Target, a TIGR02301 family protein from Hyphomicrobiales: MLRMAEVLGSLHYLRNLCGETSSEWRDRMDAIIAAENPDETERLRLVSSFNHGYRAFSDNYLRCTPSALAAIDRYMKEGESLSNEIISRYGN

Starting design, a 64-residue minibinder: MKKKKKKKLTPEEKKRKRILIIALEFLYLIIYLYLKKSGGNSPEKKRILRRIKKAIEANEEALA

Modelled complex:
Amino acid sequence: MLRMAEVLGSLHYLRNLCGETSSEWRDRMDAIIAAENPDETERLRLVSSFNHGYRAFSDNYLRCTPSALAAIDRYMKEGESLSNEIISRYGN
Amino acid sequence: MKKKKKKKLTPEEKKRKRILIIALEFLYLIIYLYLKKSGGNSPEKKRILRRIKKAIEANEEALA
């Protein structure tokens, strides 16, 4: 879950940078916390991972460049892979 | 498919279902965005999204 939170943070920044201004990725993170109902320590770890992912790009990516678009594609593919791994582990 | 009455879940079983729901929701969003990028013209992606949504709903019902 920590890596998923990190991926959500990166996508939140990058996709908003590239014209998809929405709260969808933050809302997804909030939904994770609500569904997990974690203790304070686990909640802080999840939030910290999201912020880490966000800051990984917000510090150096100020414009929607081809490099930013490539990063979006990589993180979308990673998110799909992480999701499929968890679904395979927990869904059957 | 008809399910029996809801089974009481242990705390560990509930956590596993919550994790599963989180992963299904993330996958739903990703595939939704891929579908949107293609202009909504992928019947395959639409079927996948419906299956994911049904799986989410089933697991949420089991937790309720």

The site on the target is mostly helical and mixes greasy and charged surface. Its nonpolar part includes M4, L8, W25, I32, M76, I86 and I87, with the aromatic ring of Y90 toward one end. Charged residues sit among these: E24, E36 and E80 are acidic, while R28 and R89 are basic. Small residues such as A31, A35, G79 and G91 leave places where a binder can come close.

The starting design meets this surface with its first helix. L20, A23, L24 and L27 lie against the target's I87, and I19 lies against Y90. F26 reaches M4, L8, W25 and G79, I30 and L33 both touch M76, and I22 rests against M1, I32 and E36. Two polar contacts add to the packing: the binder's E25 forms a salt bridge with the target's R28, and the side chain of R18 hydrogen-bonds to the backbone of A35.

None of these proteins has been made or tested; every structure and every effect on binding described here is computed. Each design below is compared with the running best, which at first is the starting design.

## Design 1: K to R at position 7

This mutation swaps one positively charged side chain for another in a loop of the binder, ahead of the first helix. Predicted binding is unchanged, and the starting design remains the running best. K7 has no lasting contact with the target, and neither does R7. Elsewhere, the side chain of the binder's R16 gains a hydrogen bond to the backbone of R89, while L29 loses its contact with E24. The likely reason for the flat result is simple: a residue that doesn't reach the target, and keeps its charge, has little to change.

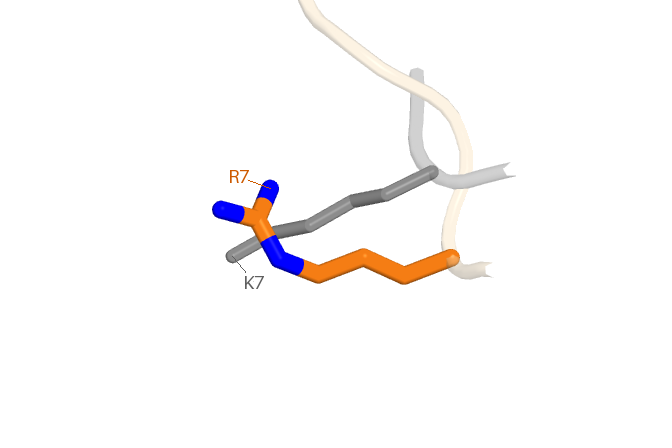
K to R at position 7 of the binder, with the old side chain in gray and the new one in orange; the target is blue, but none of its residues is close enough to be drawn. Only one of the repeated predictions is pictured each time, with dashes for its possible hydrogen bonds; only those that persist from model to model count as bonds in the text.

## Design 2: I to A at position 30

This mutation trims a branched, greasy side chain in the first helix down to a single methyl group. It is predicted to be harmful, so the running best stays as it was. I30 packs against the target's M76, G79 and E80; A30 keeps only E80. The neighboring L33 and Y34 also let go of M76. K15 gains a salt bridge with E36 and F26 gains a contact with E80, but these don't make up the difference in the prediction. The probable cause is lost nonpolar contact around M76.

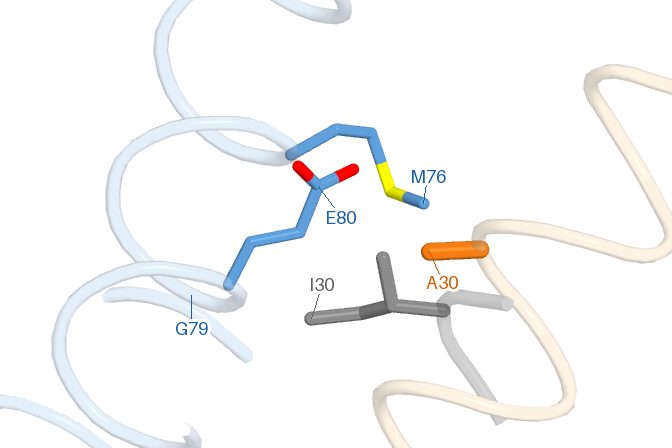
I to A at position 30 of the binder, with the target's M76, G79 and E80.

## Design 3: Y to R at position 34

Here a large aromatic residue near the end of the binder's contact surface becomes a long, positively charged one. The mutation is predicted to be harmless, neither raising nor lowering binding, and it is not carried forward. Y34 packs on the target's M76. R34 gives up that contact and forms a salt bridge with E80 instead, while K15 gains one with E36. One kind of contact has replaced another, and the new charge pairing may roughly offset the lost packing.

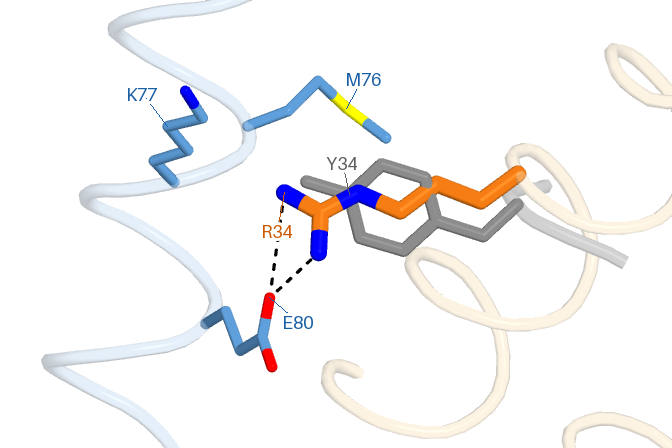
Y to R at position 34 of the binder, with the target's M76, K77 and E80.

## Design 4: I to M at position 30

Position 30 is tried again, this time with a side chain that is still greasy but longer and unbranched. The mutation is computed to be strongly unfavorable, and the running best is kept. I30 touches M76, G79 and E80 in the running best, but the model of the M30 design settles on no trustworthy placement against the target, so there are no new contacts to read. Since the smaller A also does poorly here, the two results together suggest that this spot is sensitive to the size and shape of the side chain, and not only to its greasiness.

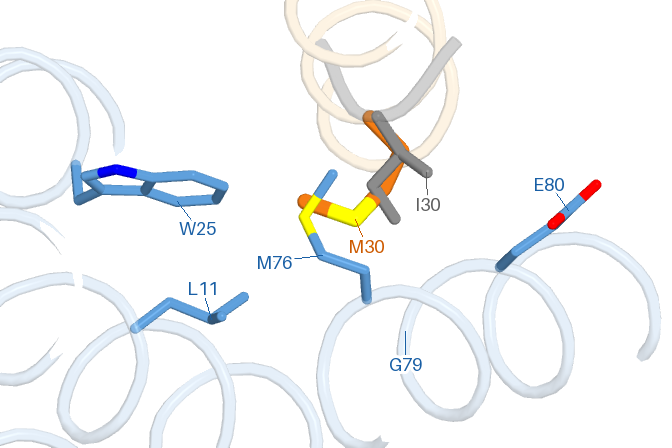
I to M at position 30 of the binder, with the target's L11, W25, M76, G79 and E80.

## Design 5: L to F at position 33

This mutation puts an aromatic ring in place of a leucine that faces the target's W25 and M76. Predicted binding is reduced, and the mutation is dropped. The contacts alone don't show why, since F33 touches the same two residues as L33. A larger, flatter side chain may fit less comfortably in the same space, but that is only a guess.

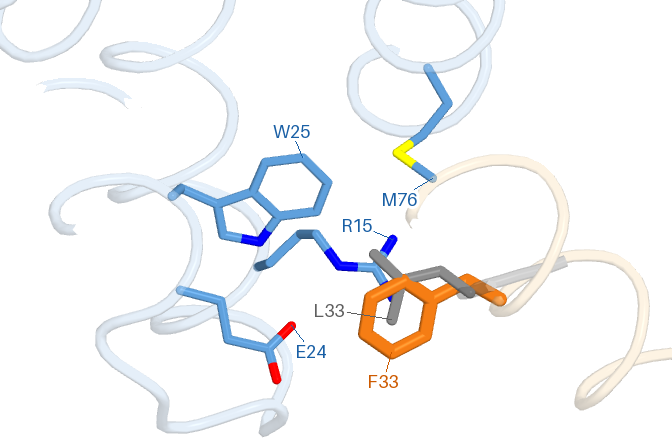
L to F at position 33 of the binder, with the target's R15, E24, W25 and M76.

## Design 6: K to R at position 15

K15 lies near the start of the first helix, beside acidic residues of the target. Changing it to R leaves predicted binding unchanged, and the running best still has K here. The lysine makes only glancing contact with the target's E36 and E42; the arginine keeps a similarly light touch on E36 and loses E42. Both side chains are positively charged, which suits an acidic neighborhood, and that shared charge probably explains why the swap matters so little.

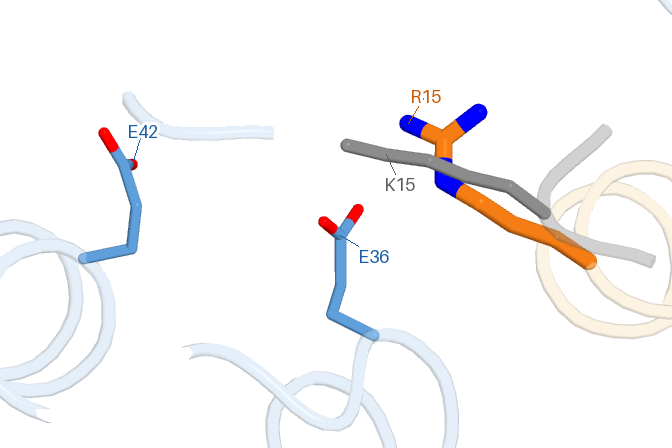
K to R at position 15 of the binder, with the target's E36 and E42.

## Design 7: L to A at position 27

This mutation shortens a leucine in the middle of the binding helix. It is predicted to be harmful, and the running best doesn't change. L27 packs against the target's E80, S83 and I87, whereas A27 reaches only S83. The whole binder also shifts on the target: R16 and I19 lose Y90, R18 loses its packing on A35, and K15 picks up a salt bridge with D39 and a contact with E42, which I19 now touches too. The smaller side chain offers less nonpolar surface to I87, which may be what loosens the original placement.

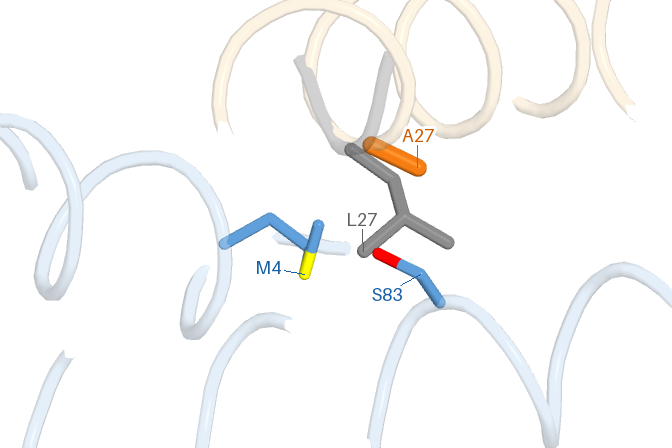
L to A at position 27 of the binder, with the old binder laid onto the new pose and the target's M4 and S83 shown.

## Design 8: L to P at position 27

The same leucine now becomes proline. The mutation is computed to be strongly unfavorable, and L27 stays. The contacts with E80, S83 and I87 can't be compared with new ones, because the model gives no reliable position for the changed binder. Proline is a poor fit in the middle of a helix, and this helix carries the whole interface, so a disturbed helix is the likeliest explanation.

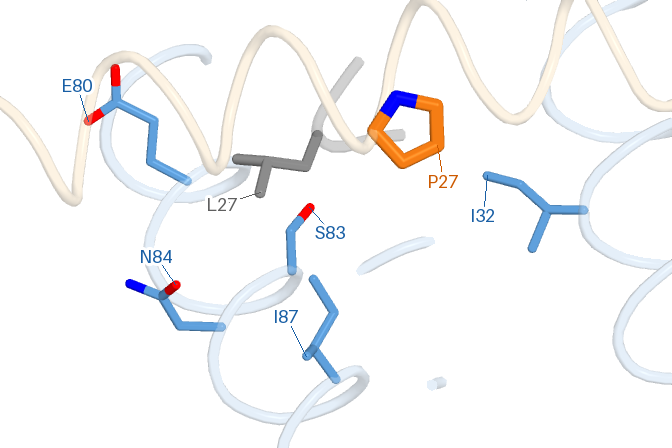
L to P at position 27 of the binder, with the target's I32, E80, S83, N84 and I87.

## Design 9: I to A at position 19

I19 sits in the early part of the binding helix, where it packs on the aromatic ring of the target's Y90. Cutting it back to A is predicted to be very harmful, and the mutation is rejected. No dependable pose comes out of the model, so what becomes of the Y90 contact is unknown. A methyl group has much less nonpolar surface to lay against an aromatic ring, which fits the result, although a drop this large is more than one lost contact readily explains.

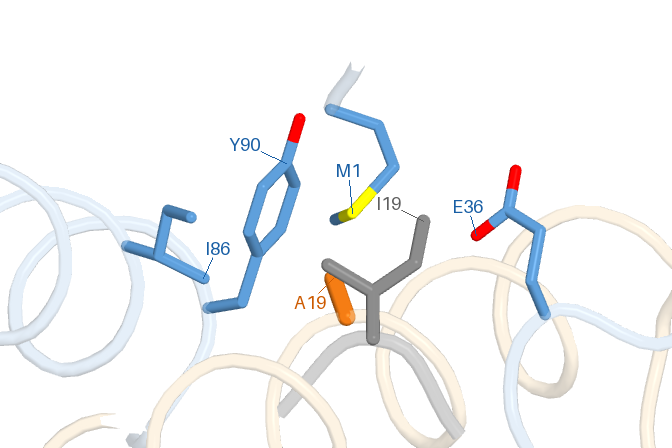
I to A at position 19 of the binder, with the target's M1, E36, I86 and Y90.

## Design 10: I to V at position 22

This mutation removes a single carbon from a branched, greasy side chain facing the target's helices. Predicted binding is improved, and the design with V22 becomes the running best. I22 touches M1, I32 and E36. V22 keeps I32, lets go of M1 and E36, and gains A31. The slightly smaller side chain may sit better beside the small A31 while remaining greasy enough for I32.

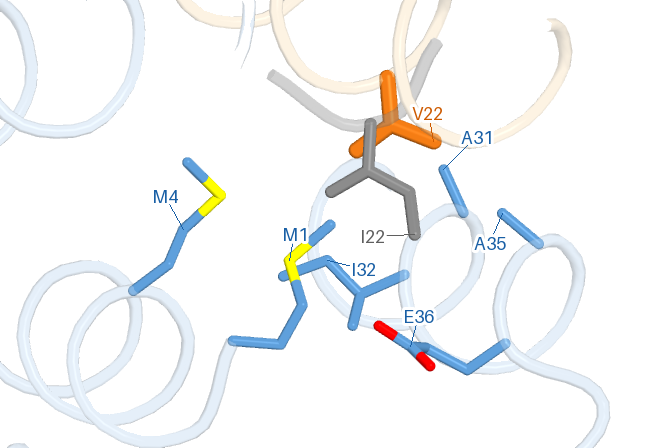
I to V at position 22 of the binder, with the target's M1, M4, A31, I32, A35 and E36.

## Design 11: V to A at position 22 and L to Q at position 29

Two mutations come together here: V22 is trimmed further, to A, and L29 is exchanged for the polar Q. The pair is predicted to be harmful, so V22 and L29 both stay. A22 keeps I32 but loses A31. L29 packs on E24, W25 and R28 in the running best, and Q29 keeps only E24. R18 also loses its hydrogen bond to the backbone of A35, while L27 gains a contact with N84. Both changes take away nonpolar surface, which may be the cause, but nothing here tells how much each one contributes.

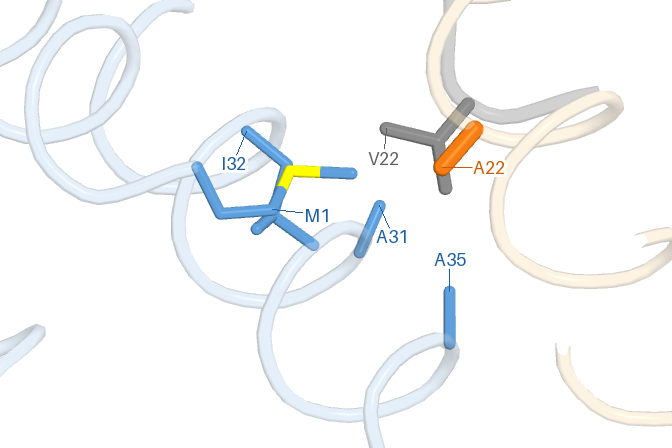
V to A at position 22, from the design that also carries L to Q at position 29, with the target's M1, A31, I32 and A35.

## Design 12: F to I at position 26

F26 is an aromatic residue in the center of the binding helix, and this mutation replaces it with a smaller, branched aliphatic one. It is computed to be favorable, and I26 is carried forward in the new running best. F26 packs on the target's M4, L8, W25 and G79. I26 holds on to M4 and L8, gives up W25 and G79, and touches R28. The neighboring I30 now reaches W25, while L29 loses R28. An aliphatic side chain is a natural partner for M4 and L8, and its smaller size may let its neighbors settle closer.

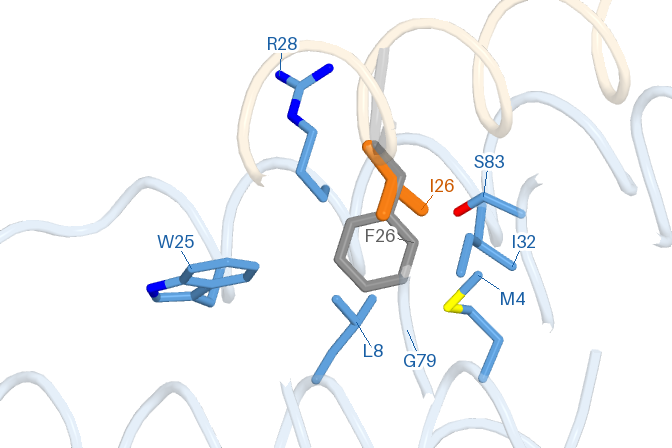
F to I at position 26 of the binder, with the target's M4, L8, W25, R28, I32, G79 and S83.

## Design 13: Y to M at position 34 and K to D at position 37

This design changes two residues near the end of the binding helix: Y34 becomes the flexible, greasy M, and K37 goes from positive to negative. Together they are predicted to be helpful, and both join the running best. M34 keeps the contact with the target's M76 and adds K77. K37 has no lasting contact, but D37 forms a salt bridge with R15. I19 gains A35, I26 gains I32 and I31 gains E80, while R18 loses its hydrogen bond to the backbone of A35 and L33 loses M76. A negative charge suits R15 where a positive one would not, yet the gain belongs to the pair and can't be assigned to either mutation.

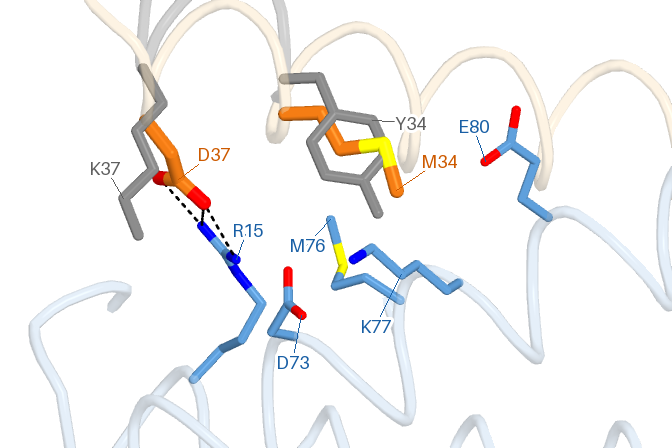
Y to M at position 34 and K to D at position 37 of the binder, with the target's R15, D73, M76, K77 and E80.

## Design 14: L to M at position 33 and S to A at position 38

L33 now packs on the target's R15 and W25, and here it becomes M, while S38, just past D37, becomes A. Predicted binding is unchanged, and neither mutation is kept. M33 stays on R15 but exchanges W25 for E20. Position 38 has no steady contact with the target before or after. The binder's E25 also loses its salt bridge with R28. That loss would be expected to cost something, and the contacts don't show what balances it.

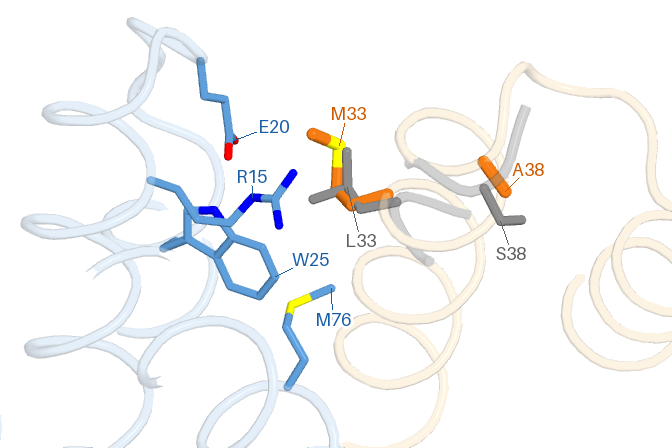
L to M at position 33 and S to A at position 38 of the binder, with the target's R15, E20, W25 and M76.

## Design 15: L to I at position 33

The same leucine is replaced by its branched isomer, with position 38 left as S. The mutation is predicted to be harmful, and L33 remains in the running best. I33 keeps W25 and regains M76 but loses R15, and the nearby I26 loses L8. I and L are equally greasy and equal in size, so the difference probably lies in shape: the branch sits closer to the helix in I.

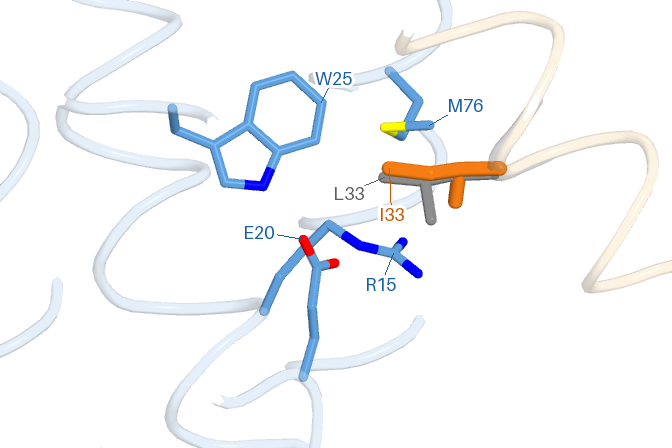
L to I at position 33 of the binder, with the target's R15, E20, W25 and M76.

## Design 16: L to M at position 33

This is the position 33 half of an earlier pair, now tested without the change at 38. It is predicted to be harmless, and the running best is unaltered. The contacts change just as they did in the pair: M33 packs on R15 and E20 instead of R15 and W25, and E25 loses its salt bridge with R28. With or without A38 the outcome is the same, so S to A at position 38 has no visible effect of its own in the prediction. That fits a residue that doesn't touch the target.

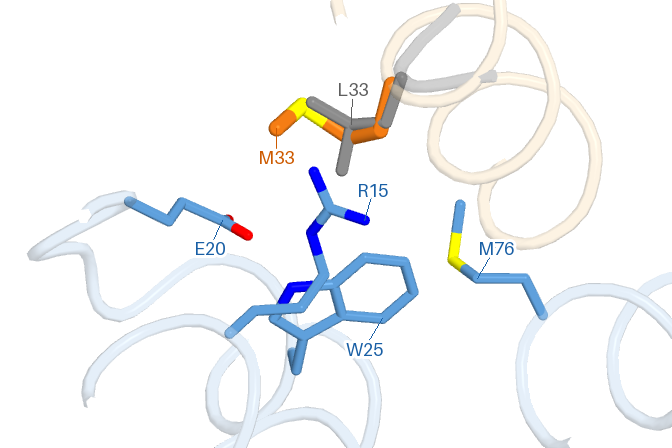
L to M at position 33 of the binder, without the change at position 38, with the target's R15, E20, W25 and M76.

## Design 17: L to M at position 24

L24 lies against the target's I87, and this mutation gives it a longer, more flexible greasy side chain. Predicted binding is unchanged, and L24 is retained. M24 packs on I87 just as L24 does; the only other difference is that I31 loses its contact with E80. Both side chains are nonpolar and similar in size, which probably makes them interchangeable against I87.

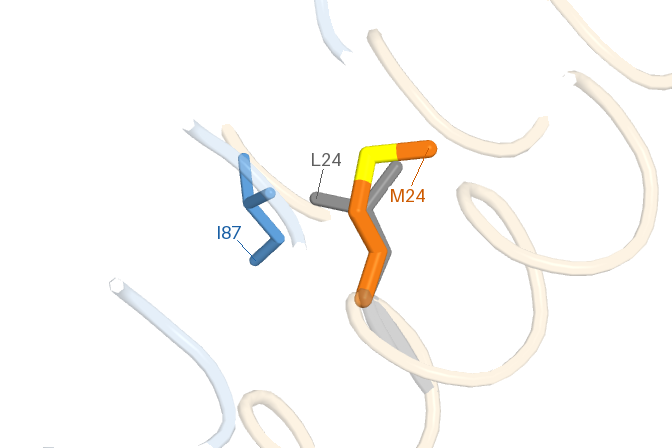
L to M at position 24 of the binder, with the target's I87.

## Design 18: D to E at position 37

The last mutation lengthens the acidic side chain at position 37 by one carbon. It makes no difference to predicted binding, and D37 stays. E37 forms the same salt bridge with the target's R15. L33 gains M76 and I31 loses E80. The likely reason is that the negative charge is what R15 responds to, and both residues supply it.

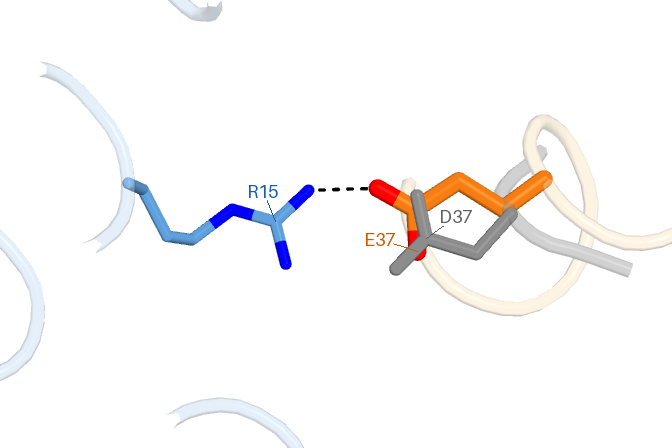
D to E at position 37 of the binder, with the target's R15.

## The final design

The overall best is the design reached with the pair at positions 34 and 37. It differs from the start by I to V at 22, F to I at 26, Y to M at 34 and K to D at 37, and its predicted binding is far better than that of the starting design. The model places its interface with confidence.

Final design: MKKKKKKKLTPEEKKRKRILIVALEILYLIIYLMLKDSGGNSPEKKRILRRIKKAIEANEEALA

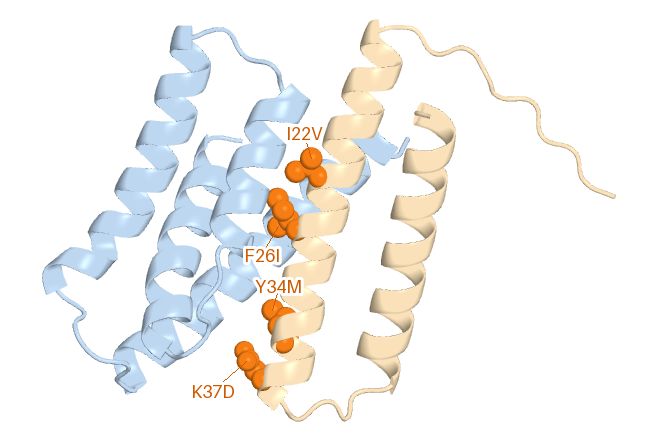
The whole final complex, with the target in pale blue, the binder in pale orange, and the side chains that differ from the start, at positions 22, 26, 34 and 37, as orange spheres.

## What this target wants from a binder

The predictions favor a helix with a continuous greasy face, with each side chain sized to its spot. Positions 19, 27 and 30 carry much of the predicted interface. I19 lies against the target's Y90, L27 against I87, and I30 against M76 and its neighbors. Trimming any of them to A is predicted to cost binding, most of all at 19. Position 30 doesn't accept M either, and proline at 27 should be avoided.

Smaller is sometimes better. The predictions favor V over I at position 22, beside A31 and I32, and I over F at position 26, beside M4 and L8. Going down to A at 22 looks like a step too far, though that was seen only together with the loss of L29, so the polar Q at 29 is equally suspect.

At position 33, facing W25 and R15, L and M are predicted to serve equally well, while F and I do worse. At 24, against I87, L and M are again equivalent.

Toward the end of the helix, charge comes into play. An acidic residue at 37, D or E, can pair with R15, and M at 34 can pack on M76 and K77. The two arrived together, so their separate worth is unknown; R at 34, tried in the starting design, brought no gain. Near the start of the helix, either K or R at 15 suits the acidic E36. Positions 7 and 38 don't touch the target, and the changes tried there are predicted to make no difference.